# A nanobody against a Sphingobacterium DUF7674 protein

The target is a DUF7674 domain-containing protein from Sphingobacterium.

Target sequence: MKPLEEIDVFIFDTLTGILFDKVPEYKKIVEMGEDSFFSDRSTYLFMNEFATYLGGQIVADRTSPFVESSFDYINYIGQSHNCEIINIVHVGILEILYTEEGVDREWVKMNLSEKLQPYFKAWSNYYR

Starting nanobody, numbered sequentially along the chain: EVQLVESGGGLVQAGGSLRLSCVASGITIDDTTLAWYRQPPGNERDWVATIVDDSTYYADSVKGRFTVSRDNAKNTLYLQMNSLEPEDTATYYCWDFLSNIWGQGTLVTVSS

Here is the predicted structure of the unmutated complex.
Amino acid sequence: MKPLEEIDVFIFDTLTGILFDKVPEYKKIVEMGEDSFFSDRSTYLFMNEFATYLGGQIVADRTSPFVESSFDYINYIGQSHNCEIINIVHVGILEILYTEEGVDREWVKMNLSEKLQPYFKAWSNYYR
Amino acid sequence: EVQLVESGGGLVQAGGSLRLSCVASGITIDDTTLAWYRQPPGNERDWVATIVDDSTYYADSVKGRFTVSRDNAKNTLYLQMNSLEPEDTATYYCWDFLSNIWGQGTLVTVSS
């Protein structure tokens, strides 16, 4: 058996379980689309879709319960010591929010945990 | 130091039942996310079930047969496995999401 400190990328189902628990409104949206979940690179695509939807909701009403719950989710999973989970947050979610048209970057940053703020700000090196 | 110790594995005939335990130390399990994974011989680790606060989520292959629960007083996560099939043969691991700590695993063998 491989050493346990080597990180395997089979965490997708747990991440979606937490998402559906903390943001049940998004579970309904996914179920209406009848999408299948995949554990590989589809994890990043799944999170890109979530972040894109969230970006639209931030523009529409950033005080909504959906937006609040979504940041609770992002900040919660960002506490994990699993480096692949942090990369999914950094690349799969935060890049999308940084680049989403109409989204106030400073507002997003202020709603992220202290741990996640540097990951969000790092996108300024790549995007205007 | 966070540690997770699984127990309760063994040899069981198809159709039988087992209950696995995962005893945690160094964390309190009552507000954390915990999961069961399994690794069939010669295969990659597969997700089995996750408990998030009071909510439980299951892989399709185990829905209706497996139940995850926790006992906060004993700081223990359980996996009740019913109607076991040979395809359930695997080493079962518990995993703490926040600390990223895995247990050592407990072997379940289901014979036909």
């Amino acid at each position: 058996m491989k050493p346990l400190e080597e990180i395997d990328v089979f965490i997708f189902d747990t991440l979606t379980g937490i998402l559906f628990d903390k943001v049940p409104e998004y579970k309904k949206i996914v179920e209406m689309g009848e999408d299948s979940f995949f554990s590989d690179r589809s994890t990043y695509l799944f999170m890109n879709e979530f972040a894109t939807y969230l970006g639209g909701q931030i523009v529409a009403d950033r005080t909504s319960p959906f937006v609040e719950s979504s940041f609770d989710y992002i900040n919660y999973i960002g506490q994990s010591h699993n480096c692949e989970i942090i990369n999914i947050v950094h690349v799969g979610i935060l890049e999308i929010l940084y680049t989403e048209e109409g989204v106030d970057r400073e507002w997003v940053k202020m709603n992220l945990s202290e741990k996640l703020q540097p990951y969000f700000k790092a996108w300024s090196n790549y995007y205007r | 130091e966070v540690q997770l110790v699984e127990s309760g594995g063994g040899l069981v005939q198809a159709g039988g039942s087992l209950r696995l335990s995962c005893v945690a130390s160094g964390i309190t399990i009552d507000d954390t996310t915990l999961a069961w994974y399994r690794q069939p011989p010669g295969n990659e680790r597969d997700w089995v079930a996750t408990i998030v606060d009071d909510s439980t989520y299951y892989a399709d292959s185990v829905k209706g047969r497996f139940t995850v629960s926790r006992d906060n007083a004993k700081n223990t996560l359980y996996l009740q496995m019913n109607s076991l099939e040979p395809e359930d043969t695997a080493t079962y691991y518990c995993w703490d999401f926040l600390s990223n700590i895995w247990g050592q695993g407990t072997l379940v063998t289901v014979s036909s």

Nothing here is measured: the structures and all effects on binding are a model's predictions.

## The CDR2 edge and the CDR3 loop

The first mutant, p.Asp53Glu in CDR2, comes out about level with its parent, the starting nanobody. The binder's Asp53 lies near the target's Asp21, which is also negative. Glutamate is longer but keeps that like-charge pairing, and the parent is retained.

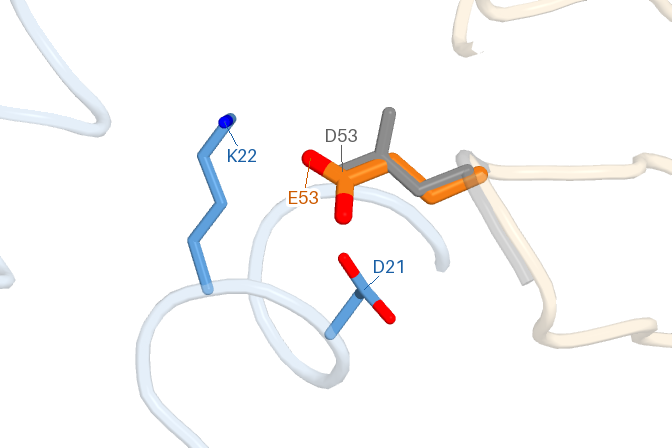
The p.Asp53Glu substitution beside target Asp21 and Lys22, with the old side chain gray, the new one orange and target residues blue. In every panel, a dashed line is a polar contact in that particular model; only those that persist from model to model count as bonds in the text.

In CDR3, p.Leu98Thr is predicted to diminish binding greatly. Leucine packs against the target's Tyr76 and Gln79, while its backbone hydrogen-bonds to that of target His81. The smaller, more polar threonine keeps the bond but loses the packing, which suggests that the backbone link alone is not enough.

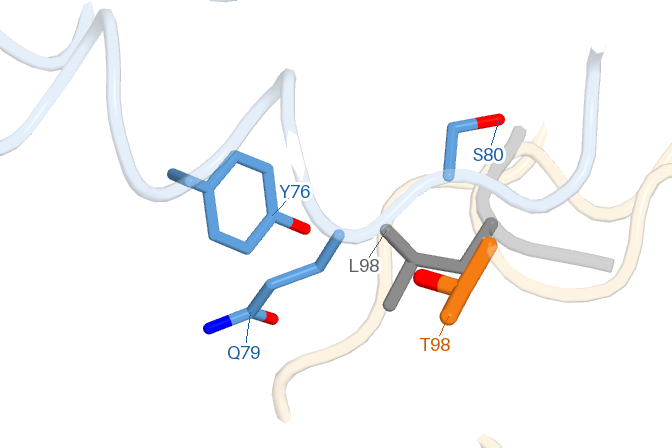
The p.Leu98Thr substitution with target Tyr76, Gln79 and Ser80.

The neighboring p.Ser99Asn is predicted to be harmless, though no real gain. Serine and asparagine both merely graze the target's His81, so the side chain seems to contribute little. Ser99 stays.

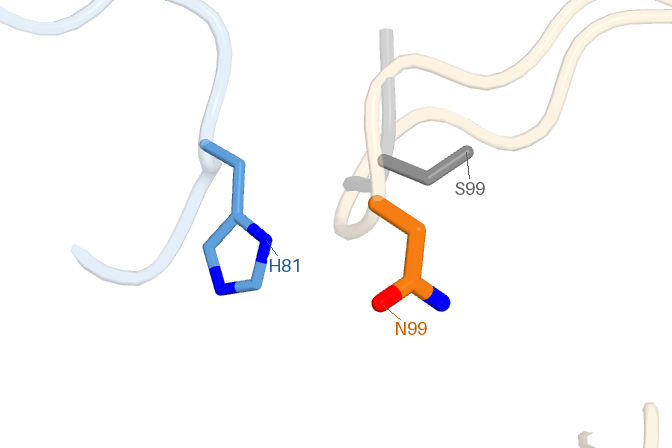
The p.Ser99Asn substitution next to target His81.

A mutant combining p.Phe97Asp and p.Leu98Ile falls far behind in the prediction. The parent's Phe97 nestles among target Thr14, Leu15, Ile18, Tyr76, Ile77, Ser80 and Ile85, and its backbone hydrogen-bonds to Ser80. The mutant cannot be placed reliably on the target. A charge in this largely nonpolar pocket is a likely cause, but the pair does not separate the two effects.

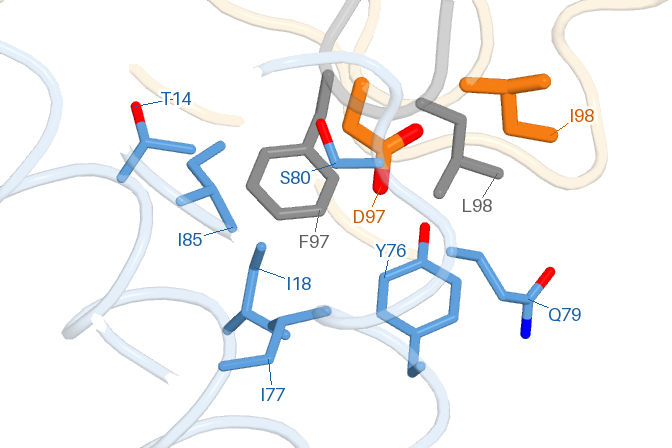
The p.Phe97Asp and p.Leu98Ile mutant laid onto the parent's pose, with target residues including Ile18, Tyr76, Ile77 and Ile85.

With p.Asn100Ser, predicted binding is much weaker. Asparagine rests against the target's His81 and Asn82 and hydrogen-bonds to the latter. Serine may be too short to cover both residues, although the modelled pose is too uncertain to show what it does.

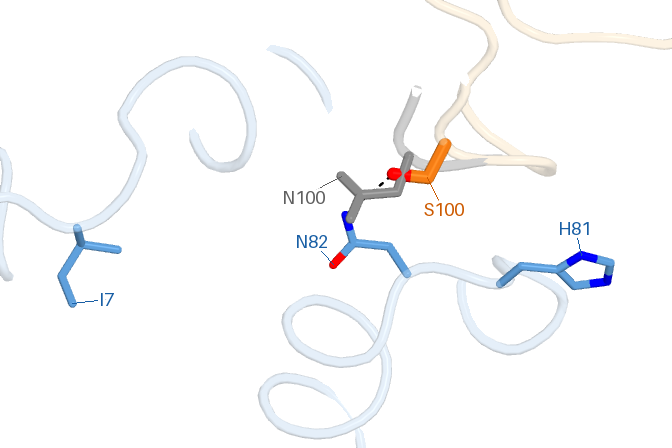
The p.Asn100Ser substitution near target Ile7, His81 and Asn82.

## The surfaces around target Asp21 and Tyr76

The CDR2 mutant p.Ser55Tyr is inferior by the score. Serine's small hydroxyl group hydrogen-bonds to the target's Asp21, whereas tyrosine only leans against that residue. An aromatic ring is apparently a poor exchange for a polar partner to the carboxylate.

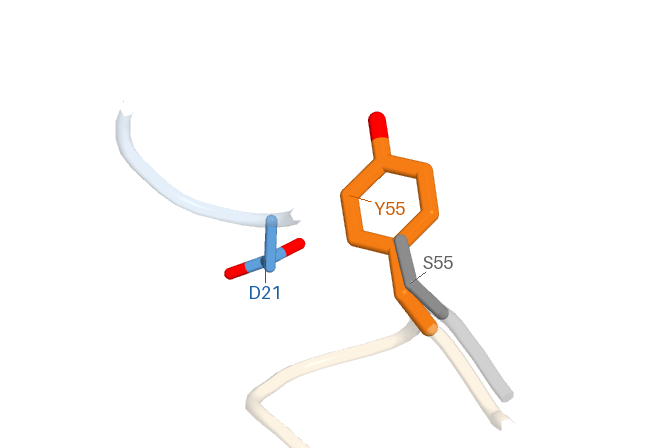
The p.Ser55Tyr substitution beside target Asp21.

Together, p.Thr33Val in CDR1 and p.Leu98Asn in CDR3 are predicted to be very harmful. In the parent, Thr33 touches target Ile18 and hydrogen-bonds to target Tyr76, against which Leu98 also packs. The mutant removes a hydroxyl at one site and makes the other polar. No dependable pose emerges, and the loss cannot be assigned to either change alone.

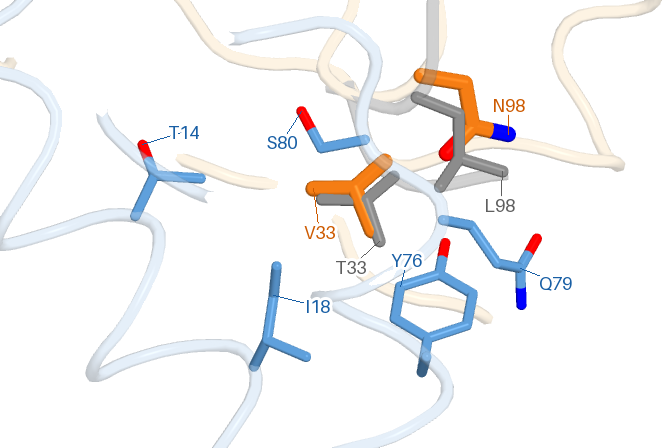
The p.Thr33Val and p.Leu98Asn substitutions with target Thr14, Ile18, Tyr76, Gln79 and Ser80.

The single substitution p.Leu98Trp comes out far behind in the prediction. Leucine's fit against target Tyr76 and Gln79 gives way to an uncertain pose. The large, rigid indole probably exceeds the available space, so hydrophobicity alone does not seem to satisfy this site.

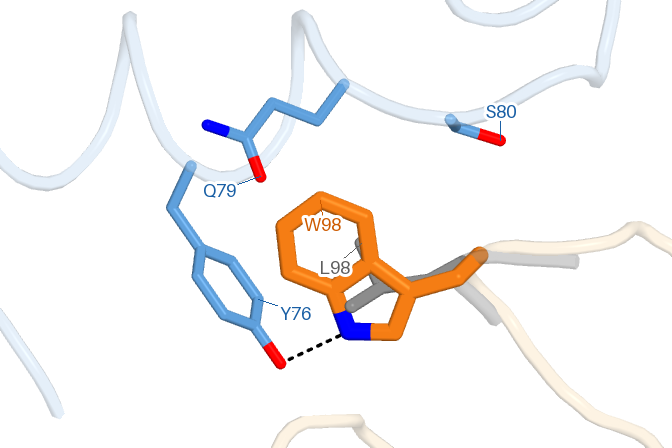
The p.Leu98Trp substitution with target Tyr76, Gln79 and Ser80.

## CDR3 along target Gln79 to Asn82

The substitution p.Asn100Asp is predicted to boost binding, and this mutant becomes the parent. Aspartate has nearly the shape of asparagine and preserves both the packing on target His81 and Asn82 and the hydrogen bond to Asn82. Elsewhere, the binder's Glu44 now approaches the like-charged target Glu6. These contacts do not explain the gain, though a carboxylate may accept the hydrogen bond more strongly than an amide.

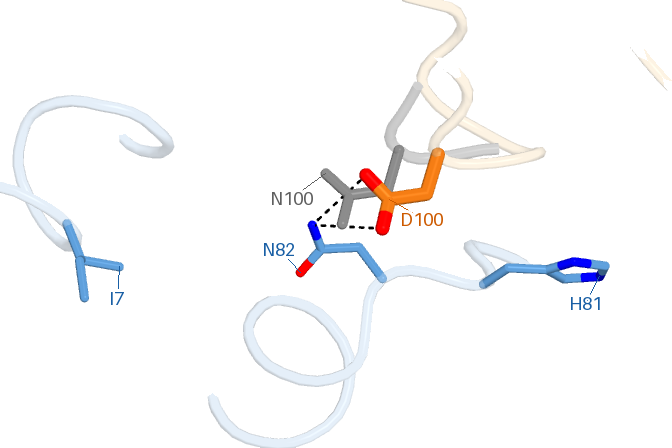
The p.Asn100Asp substitution near target Ile7, His81 and Asn82.

On that background, p.Leu98Ile comes out ahead in the prediction and is also carried forward. Like leucine, isoleucine packs on target Tyr76 and Gln79 and keeps the backbone bond to His81. Across the interface, the binder's Asp53 gains a salt bridge to target Lys22, so the differently branched side chain may let the nanobody settle more favorably. The result also points to p.Phe97Asp as the damaging member of the earlier pair.

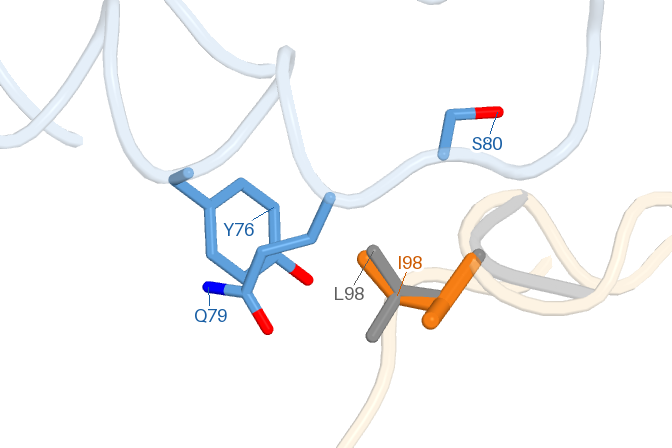
The p.Leu98Ile substitution with target Tyr76, Gln79 and Ser80.

Predicted binding is much weaker for p.Asp100Glu. Aspartate fits against target His81 and Asn82, but with glutamate the model finds no convincing placement. Since the charge is unchanged, the extra methylene is the likely problem. Length appears to matter here, with asparagine and aspartate lying between a serine that is too short and a glutamate that is too long.

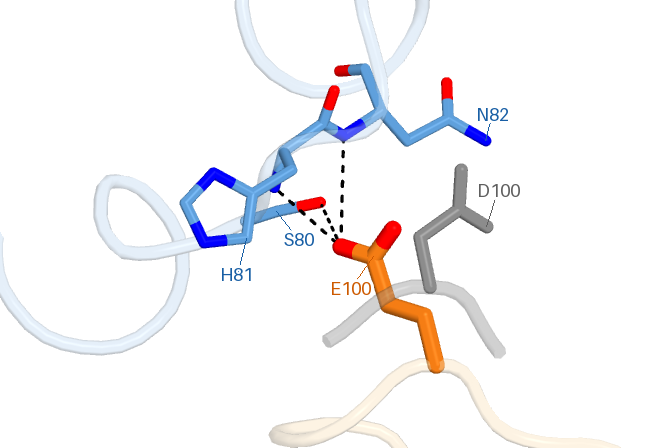
The p.Asp100Glu substitution beside target Ser80, His81 and Asn82.

## CDR1, CDR2 and the flanks of the interface

Taken alone, p.Thr33Val is far inferior by the score. The parent's threonine packs on target Ile18 and now hydrogen-bonds to Tyr76 through both its side chain and its backbone. Valine keeps the Ile18 contact and the backbone bond and adds packing on Tyr76, but it cannot make the side-chain bond. The salt bridge from binder Asp53 to target Lys22 also disappears. Because the two side chains are so similar in shape, the hydroxyl is probably what counts.

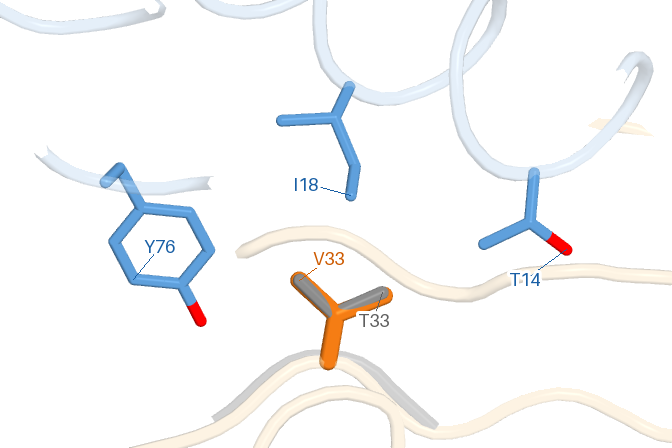
The p.Thr33Val substitution with target Thr14, Ile18 and Tyr76.

The pair p.Asp30Ser in CDR1 and p.Tyr57Trp in CDR2 is predicted to be helpful, and both pass into the new parent. Neither residue at position 30 makes lasting contact with the target. Tyr57 lies on target Gly17, Phe20 and Asp21 and hydrogen-bonds to the Asp21 backbone. Tryptophan covers Gly17 and Phe20, reaches Lys27 and bonds to the Gly17 backbone instead. Glycine leaves room for a broad ring, making the indole a plausible source of the gain, but neither substitution is examined alone.

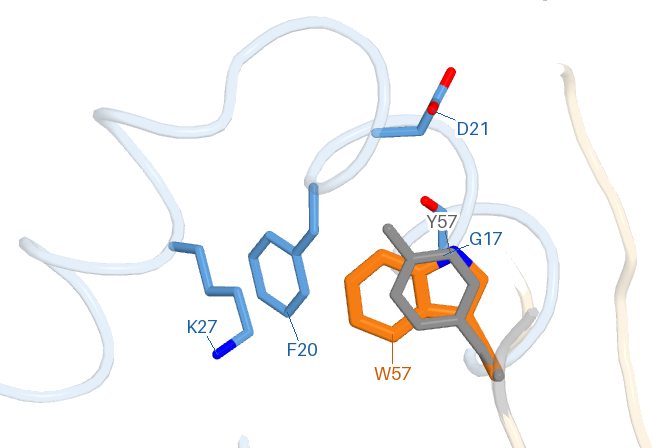
The p.Tyr57Trp substitution with target Gly17, Phe20, Asp21 and Lys27.

Back in CDR3, p.Ile98Ser is predicted to diminish binding sharply. As with threonine, the backbone bond to target His81 survives while the packing on Tyr76 and Gln79 is lost. The binder's Phe97 also loses touch with target Thr14, suggesting that a well-fitted residue 98 helps seat its aromatic neighbor.

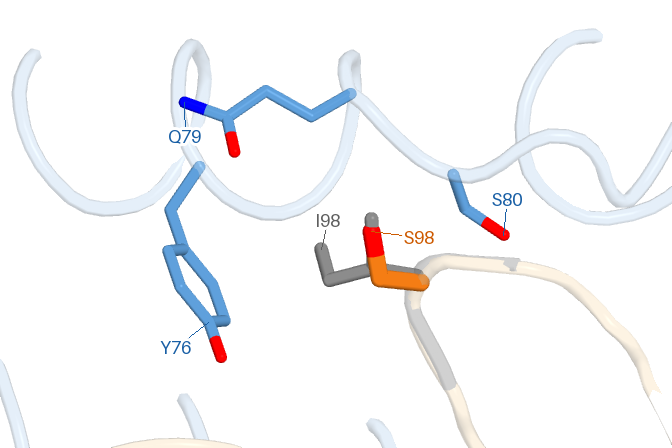
The p.Ile98Ser substitution with target Tyr76, Gln79 and Ser80.

The CDR2 mutant p.Val52Ile comes out far behind in the prediction. Valine packs on target Ile18 and Asp21, and isoleucine keeps both contacts while extending to Tyr76. However, the adjacent binder Asp53 loses its packing on Asp21 and its salt bridge to Lys22. The added carbon may push the loop out of position, costing more than the new contact returns.

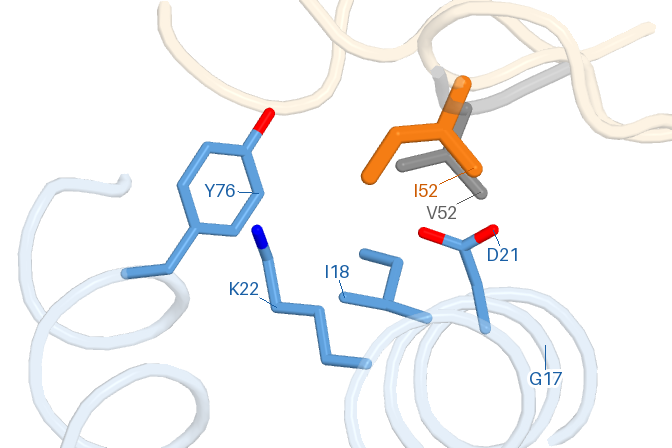
The p.Val52Ile substitution among target Gly17, Ile18, Asp21, Lys22 and Tyr76.

With p.Asp53Trp and p.Asp100Ser combined, predicted binding is far weaker. Asp53, despite the like charge of target Asp21, packs against it and pairs with Lys22, whereas tryptophan only brushes them. Ser100 keeps aspartate's packing and hydrogen bond with target Asn82 and gains a backbone bond to Lys2, but no longer rests on His81. Either the lost salt bridge or the reduced packing could contribute, and the parent stands.

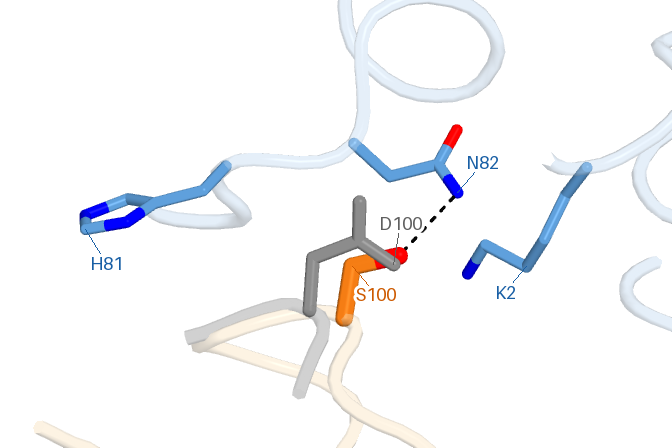
The p.Asp100Ser substitution near target Lys2, His81 and Asn82.

## The assembled interface

The best design carries p.Asp30Ser, p.Tyr57Trp, p.Leu98Ile and p.Asn100Asp. It comes out far ahead of the starting nanobody in the prediction, and its interface is modelled with confidence.

Final sequence: EVQLVESGGGLVQAGGSLRLSCVASGITISDTTLAWYRQPPGNERDWVATIVDDSTWYADSVKGRFTVSRDNAKNTLYLQMNSLEPEDTATYYCWDFISDIWGQGTLVTVSS

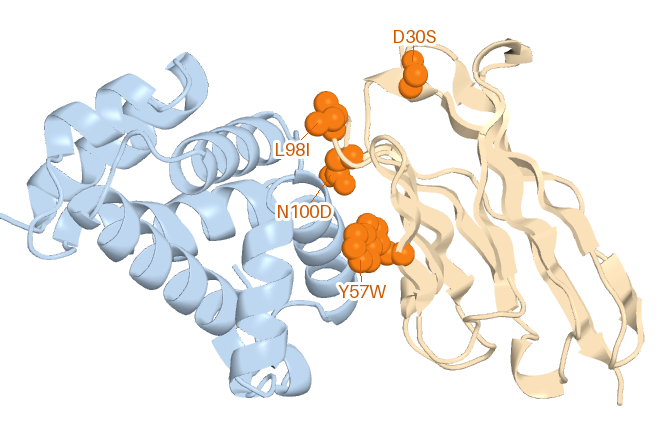
The whole final complex, with the target pale blue, the binder pale orange and the side chains that differ from the start as orange spheres.

## What the target asks of a binder

The predictions favor a closely fitted CDR3. The binder's Phe97 fills the nonpolar pocket between the target's helices, with Trp95 alongside. Position 98 needs a medium-sized aliphatic side chain against target Tyr76 and Gln79, preferably isoleucine. Position 100 does best with aspartate against target His81 and Asn82, while position 99 accepts serine or asparagine.

In the other loops, the model prefers small hydroxyl-bearing residues at 33 and 55, bonding to target Tyr76 and Asp21 respectively. It also favors a compact valine at 52, an acid at 53 within reach of target Lys22, and tryptophan at 57, seen only together with Ser30. The binder's Tyr37, Trp47, Thr50 and Trp102 cover target Phe10, Asp13 and Thr14, but they are never varied, so their preferences are unknown.

The changes to avoid, by these predictions, are a charge at 97, small polar or oversized residues at 98, a shorter or longer side chain at 100, extra bulk at 52, and substitutions that give up the hydrogen bonds at 33 or 55.